How does a binder grip a surface made mostly of loops? This site on the ribonuclease P protein component from an Actinomycetes bacterium mixes small alanines and rigid prolines with long, flexible, positively charged side chains. The binder here was a nanobody, altered in successive rounds by a script, each time starting from the best design so far, the baseline. Every structure and every effect on binding was computed, and none was measured.

Target sequence: MPRTLRLTSSRDFARILRSGSRGSSALITCVALPADPARAARVGFAVGTSVGNAVKRNRARRLLREAVRATCIKPGTDVVLVGKPAIAGSSLADVRSALDAALERAGVSC

Starting nanobody: EVQLVESGGGVVQPGGSLRLSCVASRISISNIDMAWYRQTPGNQRDWLATITPHGYPVYADSVKGRFTVSRDNAKNTVYLQMNSLRPEDTALYYCRDLYNDYWGQGTLVTVSS

In silico complex, binder last:
């Protein structure tokens, strides 16, 4: 499974969410900005209280991390993946499909 | 210890071709973005190309169309095919693990008449 660099800075999240190109699917909104083309893609996960309680949010983050490990994102891209409320009851397979669609619509899928 | 070892450098005339290899040991690179850089004396290392684990390449404008990055995950190896070489391509060439930030020692490419 491909390794993915993580975005962890709240400043980076805010910058990306404010200005990034958006691609939306049933379960995920992908918000992406160009970054250093010499670097691997960096990925952050935004799962808020609209998804549910702490158990549901932690599960959603795990599903997103697993889905990202199986996909190709263009190098030199900073990406925030926003979980929509519907992700709470979704399978890994549904999350993988939604991720692929969101990445393509944001223009950052390989 | 983890090592990245570049090879395939040498002396070639303008217009010639070389294929560089980067073999990793004590780390699997099959799930890691890998990159090629080059450096001339007194200058910073210049990024040339990146390749994802899935084989998707990205190139610097200066080498696009002339250089091709590829990988063979079964051999734990990344390649740089360099065609239509020019004197300005003379440099020390490095591979880099973009996840763990390891560098190789470099292989020298000299392009001269």
């Amino acid at each position: 499974m491909p390794r993915t660099l993580r975005l962890t800075s709240s400043r980076d999240f805010a910058r990306i969410l404010r200005s990034g190109s958006r691609g939306s699917s049933a379960l995920i909104t992908c918000v992406a900005l160009p970054a250093d083309p010499a670097r691997a893609a960096r990925v952050g996960f935004a799962v808020g209280t609209s998804v549910g309680n702490a158990v549901k949010r932690n599960r959603a983050r795990r599903l997103l991390r697993e889905a990202v490990r199986a996909t190709c994102i263009k190098p030199g891209t900073d990406v925030v993946l926003v979980g929509k409320p519907a992700i709470a009851g979704s399978s890994l397979a549904d999350v993988r499909s939604a991720l692929d669609a969101a990445l393509e619509r944001a223009g950052v899928s390989c | 210890e983890v090592q990245l070892v570049e090879s395939g450098g040498g002396v070639v005339q303008p217009g010639g071709s070389l294929r560089l290899s980067c073999v990793a040991s004590r780390i699997s690179i099959s799930n890691i973005d890998m990159a090629w850089y080059r450096q001339t004396p007194g200058n910073q290392r210049d990024w040339l190309a990146t390749i994802t684990p899935h084989g998707y390449p990205v190139y610097a404008d200066s080498v696009k169309g002339r250089f091709t990055v590829s990988r063979d995950n079964a051999k734990n190896t990344v390649y740089l095919q360099m065609n239509s070489l020019r004197p300005e391509d003379t440099a020390l060439y490095y591979c880099r693990d973009l996840y763990n930030d390891y560098w190789g020692q470099g292989t020298l490419v000299t392009v001269s008449s």

Numbering runs sequentially along each chain, not by an antibody scheme. At the start, the nanobody's CDR2 loop lay against the target's Thr71, Cys72, Lys74, Pro75 and Cys110. CDR1 and CDR3 reached the target's N-terminal segment and Ala40, while framework Trp47 rested on target Pro37 and Ala38.

Round one changed the nanobody's tyrosine 56 to valine and leucine 98 to tyrosine, for a large predicted loss. Tyr56 had touched target Lys74, Pro75 and Cys110, and Leu98 had touched Ala40. The variant could not be placed reliably, so lost aromatic surface at 56 and crowding at 98 were only possible explanations.

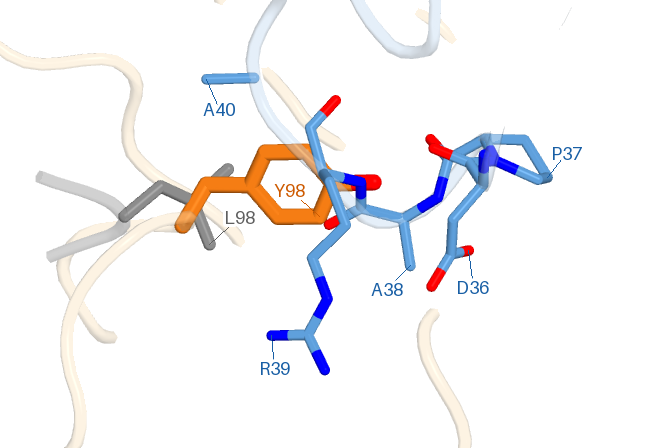
Leucine 98 to tyrosine, overlaid on the earlier pose, with the old side chain gray, the new one orange and target Asp36 to Ala40 blue. These views use one predicted model apiece and draw its polar contacts as dashes; only those that persist from model to model count as bonds in the text.

In round two, aspartate 33 to glycine and arginine 96 to serine made predicted affinity fall sharply. Asp33 had rested on target Ala40, while Arg96 had no steady partner. No dependable complex emerged. Glycine may have left a gap, or the pair may have loosened the binding loops.

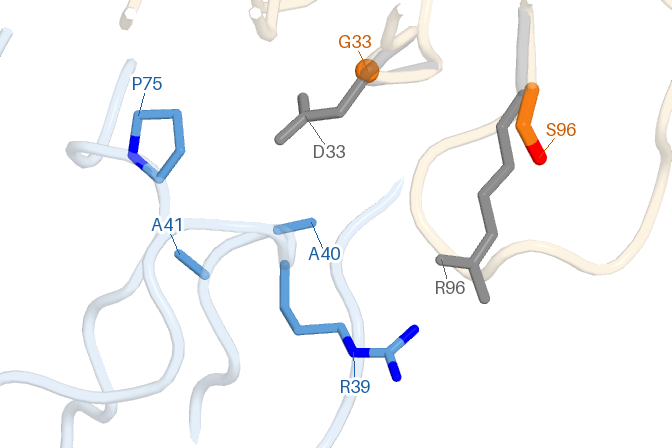
Aspartate 33 to glycine and arginine 96 to serine, overlaid near target Arg39, Ala40 and Pro75.

Round three, proline 53 to tyrosine with leucine 98 to tyrosine, underperformed badly in silico. Pro53 had made no lasting target contact, though its ring may have shaped CDR2. Leu98's place beside target Ala40 again received a bulky aromatic, and the binding arrangement was again uncertain.

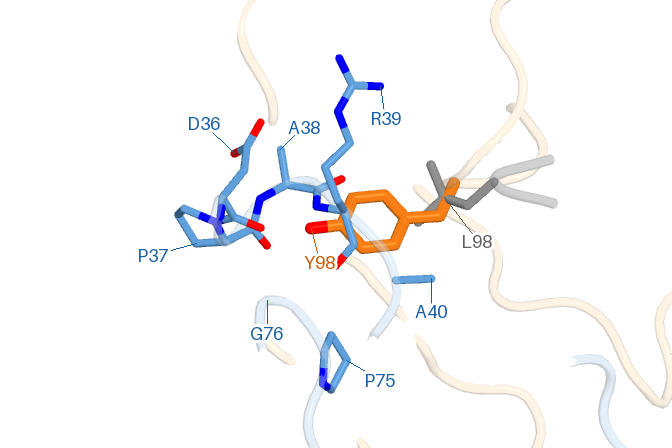
Leucine 98 to tyrosine, overlaid near target Asp36 to Ala40 and Pro75.

Round four changed asparagine 31 to tyrosine and aspartate 33 to tyrosine, for a predicted gain. Where Asp33 had met only target Ala40, Tyr33 also reached Thr4 and Pro75 and hydrogen-bonded to the Ile73 backbone. Tyrosine plausibly suited this spot by offering a ring to nonpolar side chains and a hydroxyl to the main chain. Tyr31 only grazed the target's first three residues, whereas Asn31 had lain against Pro2 and Arg3. The binder's Thr50 also gained a hydrogen bond to the backbone of target Pro37. The contacts pointed toward Tyr33, but neither replacement was tested alone, and both entered the baseline.

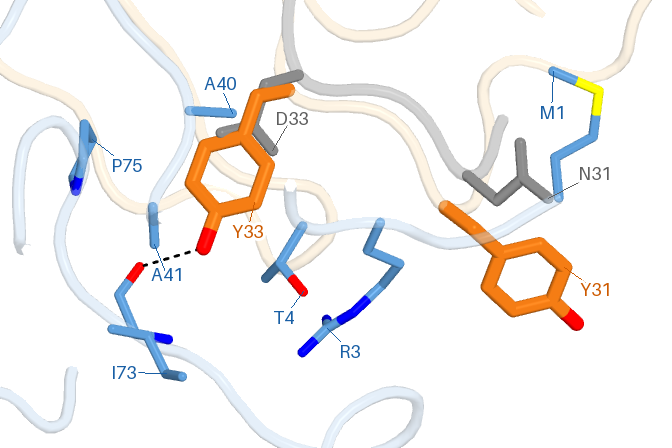
Asparagine 31 and aspartate 33 to tyrosine, with target Arg3, Thr4, Ala40, Ile73 and Pro75.

Tyrosine 33 to isoleucine and leucine 98 to phenylalanine, in round five, were predicted to be strongly deleterious. The complex was too uncertain to read. Isoleucine's side chain could not have kept the hydrogen bond to target Ile73, and phenylalanine may have crowded target Ala38 and Arg39, where the baseline's Leu98 now sat.

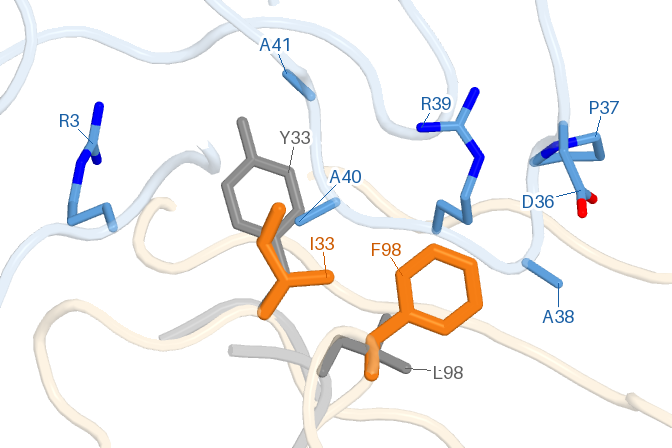
Tyrosine 33 to isoleucine and leucine 98 to phenylalanine, overlaid near target Arg3 and Asp36 to Ala41.

Round six took tyrosine 31 to threonine and histidine 54 to phenylalanine, and predicted affinity was lower. The nanobody docked differently, with Thr31 touching target Thr49 and hydrogen-bonding to its backbone. Phe54 found no regular partner, whereas His54 had met target Cys72. The new bond thus belonged to a different, less favored interface.

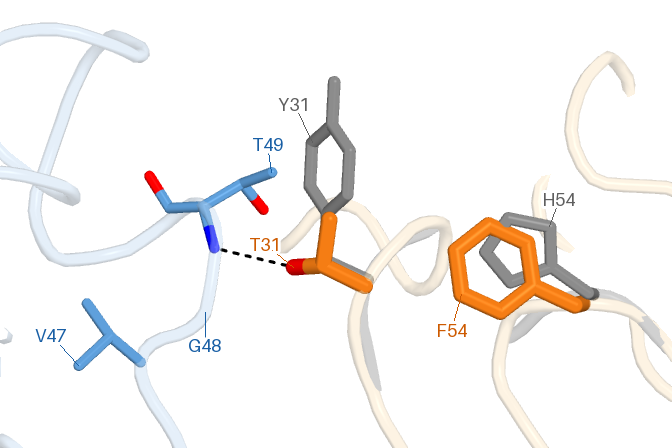
Tyrosine 31 to threonine and histidine 54 to phenylalanine, overlaid near target Val47, Gly48 and Thr49.

With tyrosine 31 to leucine and valine 58 to methionine, round seven gave a predicted loss. Leu31 engaged the target more closely than Tyr31 had, touching Met1 and forming a main-chain hydrogen bond with Arg3. Met58 kept valine's contact with target Pro75. These contacts did not explain the result.

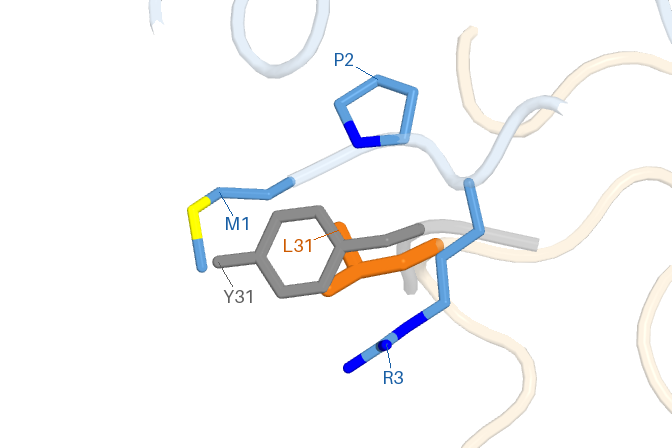
Tyrosine 31 to leucine beside target Met1, Pro2 and Arg3.

Round eight paired tyrosine 31 to histidine with threonine 50 to glycine, and predicted affinity fell steeply. No trustworthy placement was found. Tyr31 had only brushed the target, but Thr50 had both touched Pro75 and hydrogen-bonded to the Pro37 backbone. Removing this bridge between two target loops was a plausible cause.

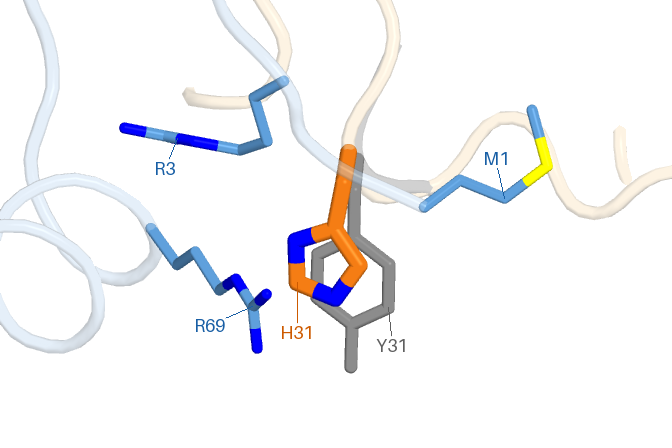
Tyrosine 31 to histidine, overlaid near target Met1, Arg3 and Arg69.

In round nine, proline 53 to glycine and leucine 98 to histidine brought a large predicted loss. His98 traded leucine's packing against target Ala38 and Arg39 for a hydrogen bond to the Ala38 backbone. The binder's Thr50 moved its own bond from target Pro37 to Ala38, and position 53 still lacked a steady contact. Burying a polar ring or making CDR2 more flexible may have outweighed the added bond.

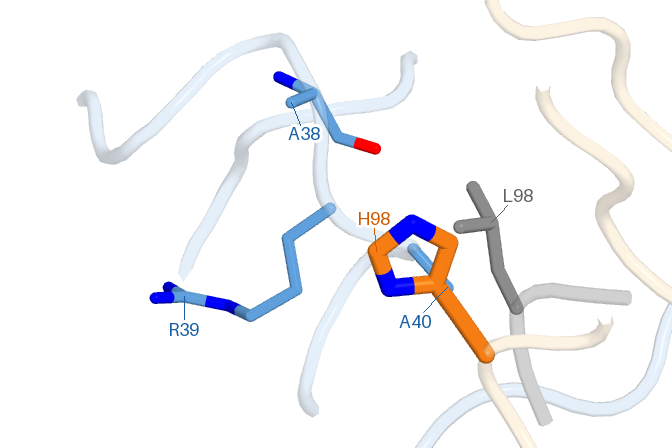
Leucine 98 to histidine beside target Ala38, Arg39 and Ala40.

Round ten, histidine 54 to asparagine with valine 58 to tyrosine, underperformed in silico. The two positions kept their respective target partners, Cys72 and Pro75. However, the binder's Tyr56 lost target Lys74 and Pro75, and its Tyr33 lost target Thr4, suggesting that the cost arose elsewhere in the interface.

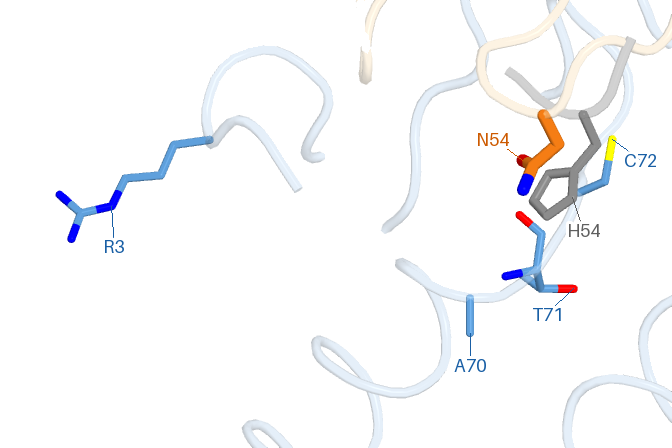
Histidine 54 to asparagine near target Arg3, Thr71 and Cys72.

Round eleven changed leucine 98 to glycine and asparagine 100 to leucine, and predicted affinity rose. Gly98 gave up side-chain packing and formed a backbone-to-backbone hydrogen bond with target Ala40. Leu100 lay against target Arg39, whose side chain has a nonpolar stem, where Asn100 had made no steady contact. The binder's Ala35, Tyr37 and Thr50 all closed onto target Ala38, although its Tyr33 lost target Thr4 and its Tyr56 lost target Pro75. Removing bulk at 98 probably let this target loop settle closer. Both replacements joined the baseline.

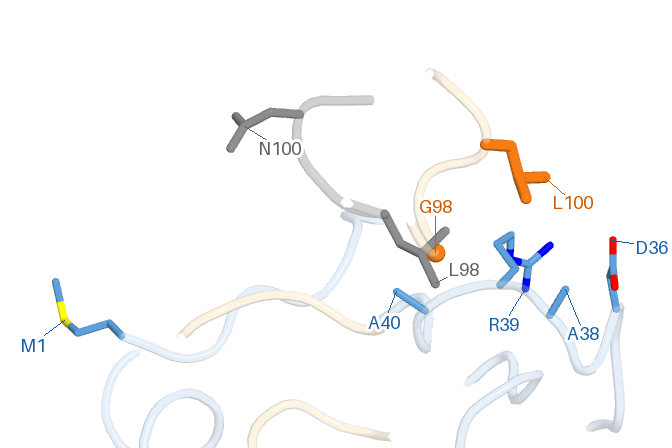
Leucine 98 to glycine and asparagine 100 to leucine, with target Ala38, Arg39 and Ala40.

Tyrosine 31 to tryptophan and tyrosine 33 to tryptophan, in round twelve, were predicted to be deleterious. In the baseline, Tyr31 now met target Met1 and Arg3, while Tyr33 held Ala40, Ile73 and Pro75. The variant bound differently, leaving Trp31 without a stable partner. Trp33 hydrogen-bonded to target Ser21 on a patch including Leu33, Pro34 and Val108. The larger rings may not have fitted the original site.

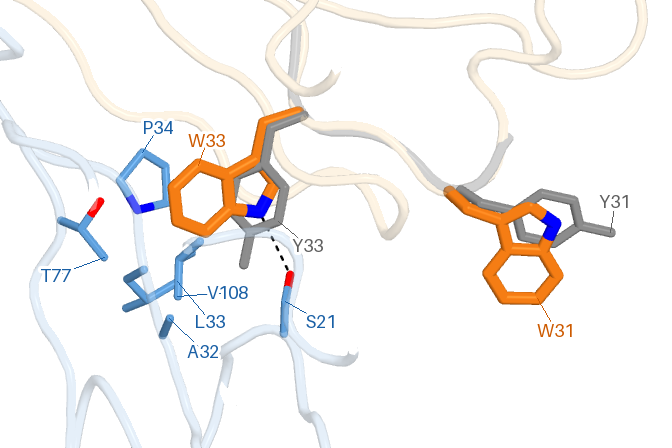
Tyrosines 31 and 33 to tryptophan, overlaid near target Ser21, Leu33, Pro34 and Val108.

Round thirteen, serine 28 to threonine with tyrosine 99 to asparagine, outperformed the baseline in silico. Position 28 had no steady contact before or after. Tyr99 had touched target Arg3, Leu5 and Ala40 and hydrogen-bonded to the Arg3 backbone, yet Asn99 kept only Leu5. The contacts offered no reason for the gain, but both replacements were carried forward.

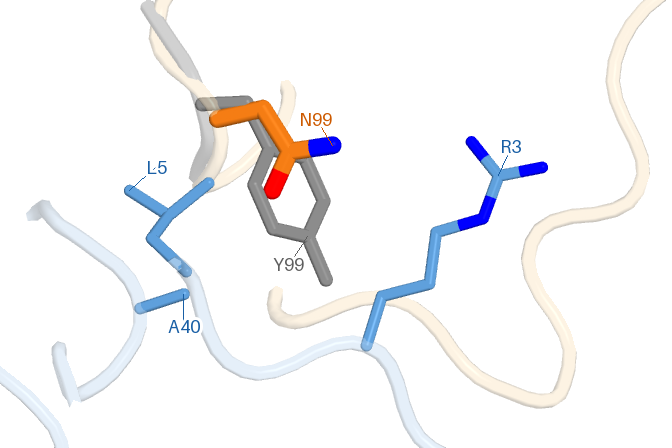
Tyrosine 99 to asparagine near target Arg3, Leu5 and Ala40.

After tyrosine 31 to leucine and histidine 54 to glutamate in round fourteen, predicted affinity was much lower. Leu31 lost tyrosine's contact with target Arg3, and Glu54 left target Cys72 to skim the N-terminal segment, perhaps drawn by its positive charge. The shifted nanobody gained some contacts, but its Tyr33 lost the bond to target Ile73, and its Tyr37 and Trp47 let go of target Ala38.

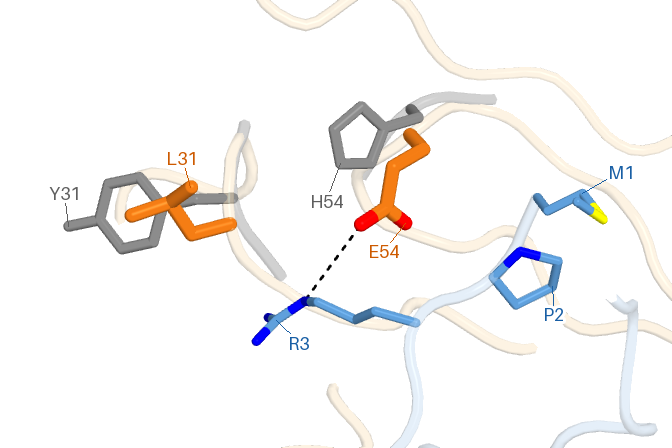
Tyrosine 31 to leucine and histidine 54 to glutamate, overlaid near target Met1, Pro2 and Arg3.

Round fifteen combined tyrosine 31 to leucine with tyrosine 33 to histidine, for a large predicted loss. The binding geometry was unresolved. Tyr31 had leaned on target Arg3, and the shorter histidine at 33 probably could not span target Ala40, Pro75 and the Ile73 backbone as tyrosine had.

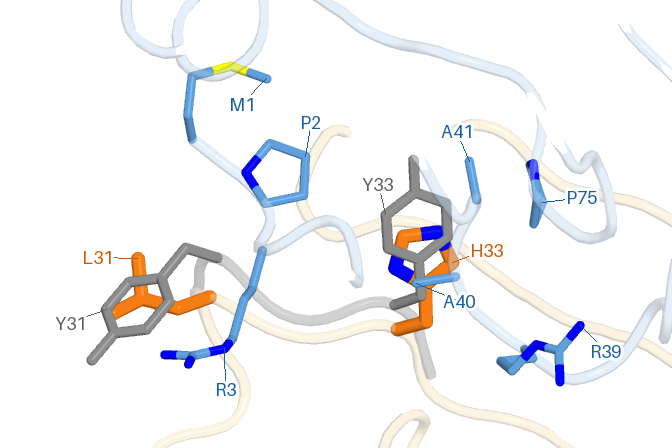
Tyrosine 31 to leucine and tyrosine 33 to histidine, with target Arg3, Ala40 and Pro75.

In round sixteen, histidine 54 to methionine and glycine 98 to methionine underperformed by a wide margin in silico. His54 had touched target Cys72, and Gly98 had bonded to the backbone of target Ala40. No reliable complex was obtained, but restoring a side chain at 98 may have blocked that close approach.

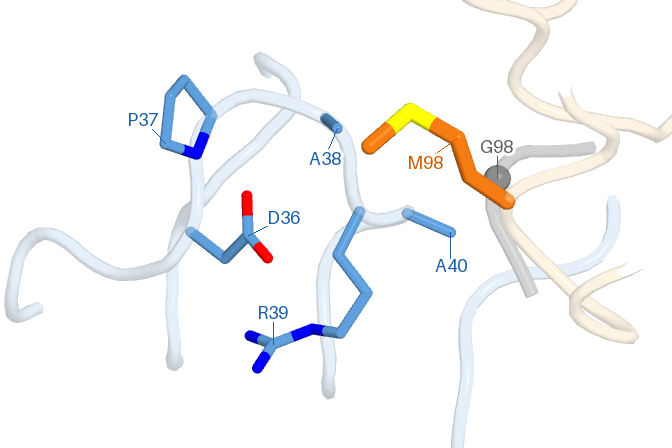
Glycine 98 to methionine, overlaid near target Asp36 to Ala40.

The best design was the baseline from round thirteen, carrying Thr28, Tyr31, Tyr33, Gly98, Asn99 and Leu100. Its interface was modelled with confidence, and its predicted affinity was far higher than the starting nanobody's.

Final nanobody: EVQLVESGGGVVQPGGSLRLSCVASRITISYIYMAWYRQTPGNQRDWLATITPHGYPVYADSVKGRFTVSRDNAKNTVYLQMNSLRPEDTALYYCRDGNLDYWGQGTLVTVSS

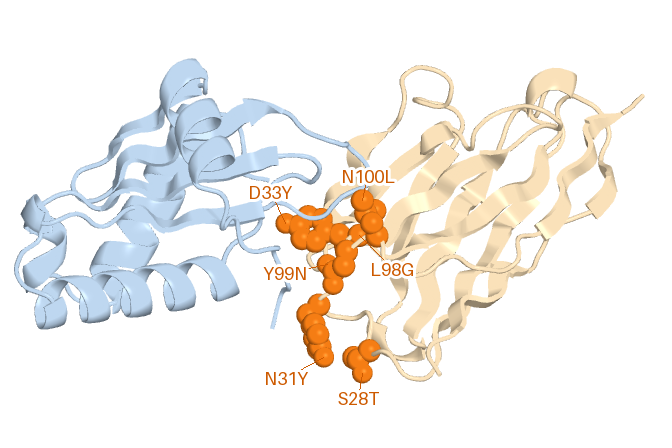
The final complex, with the target pale blue, the nanobody pale orange and side chains that differ from the start as orange spheres.

The predictions favored a binder that held two target loops, Pro37 to Ala40 and Cys72 to Pro75, through close packing and hydrogen bonds to their backbones. On the nanobody, that meant tyrosine at 33 and threonine at 50 to bridge the loops, glycine at 98 to approach target Ala40, and a nonpolar leucine at 100 against target Ala38 and Arg39. The binder's Ala35, Tyr37 and Trp47 surrounded target Ala38, while its Thr52, His54, Tyr56 and Val58 lined the second loop and its Tyr31 met target Arg3.

The predictions disfavored designs with rings or methionine at 98, glycine at 50, substitutes for Tyr31 or Tyr33, or changes to Pro53, His54, Tyr56 or Val58. Because every replacement came with a partner, these preferences for single positions remained inferences.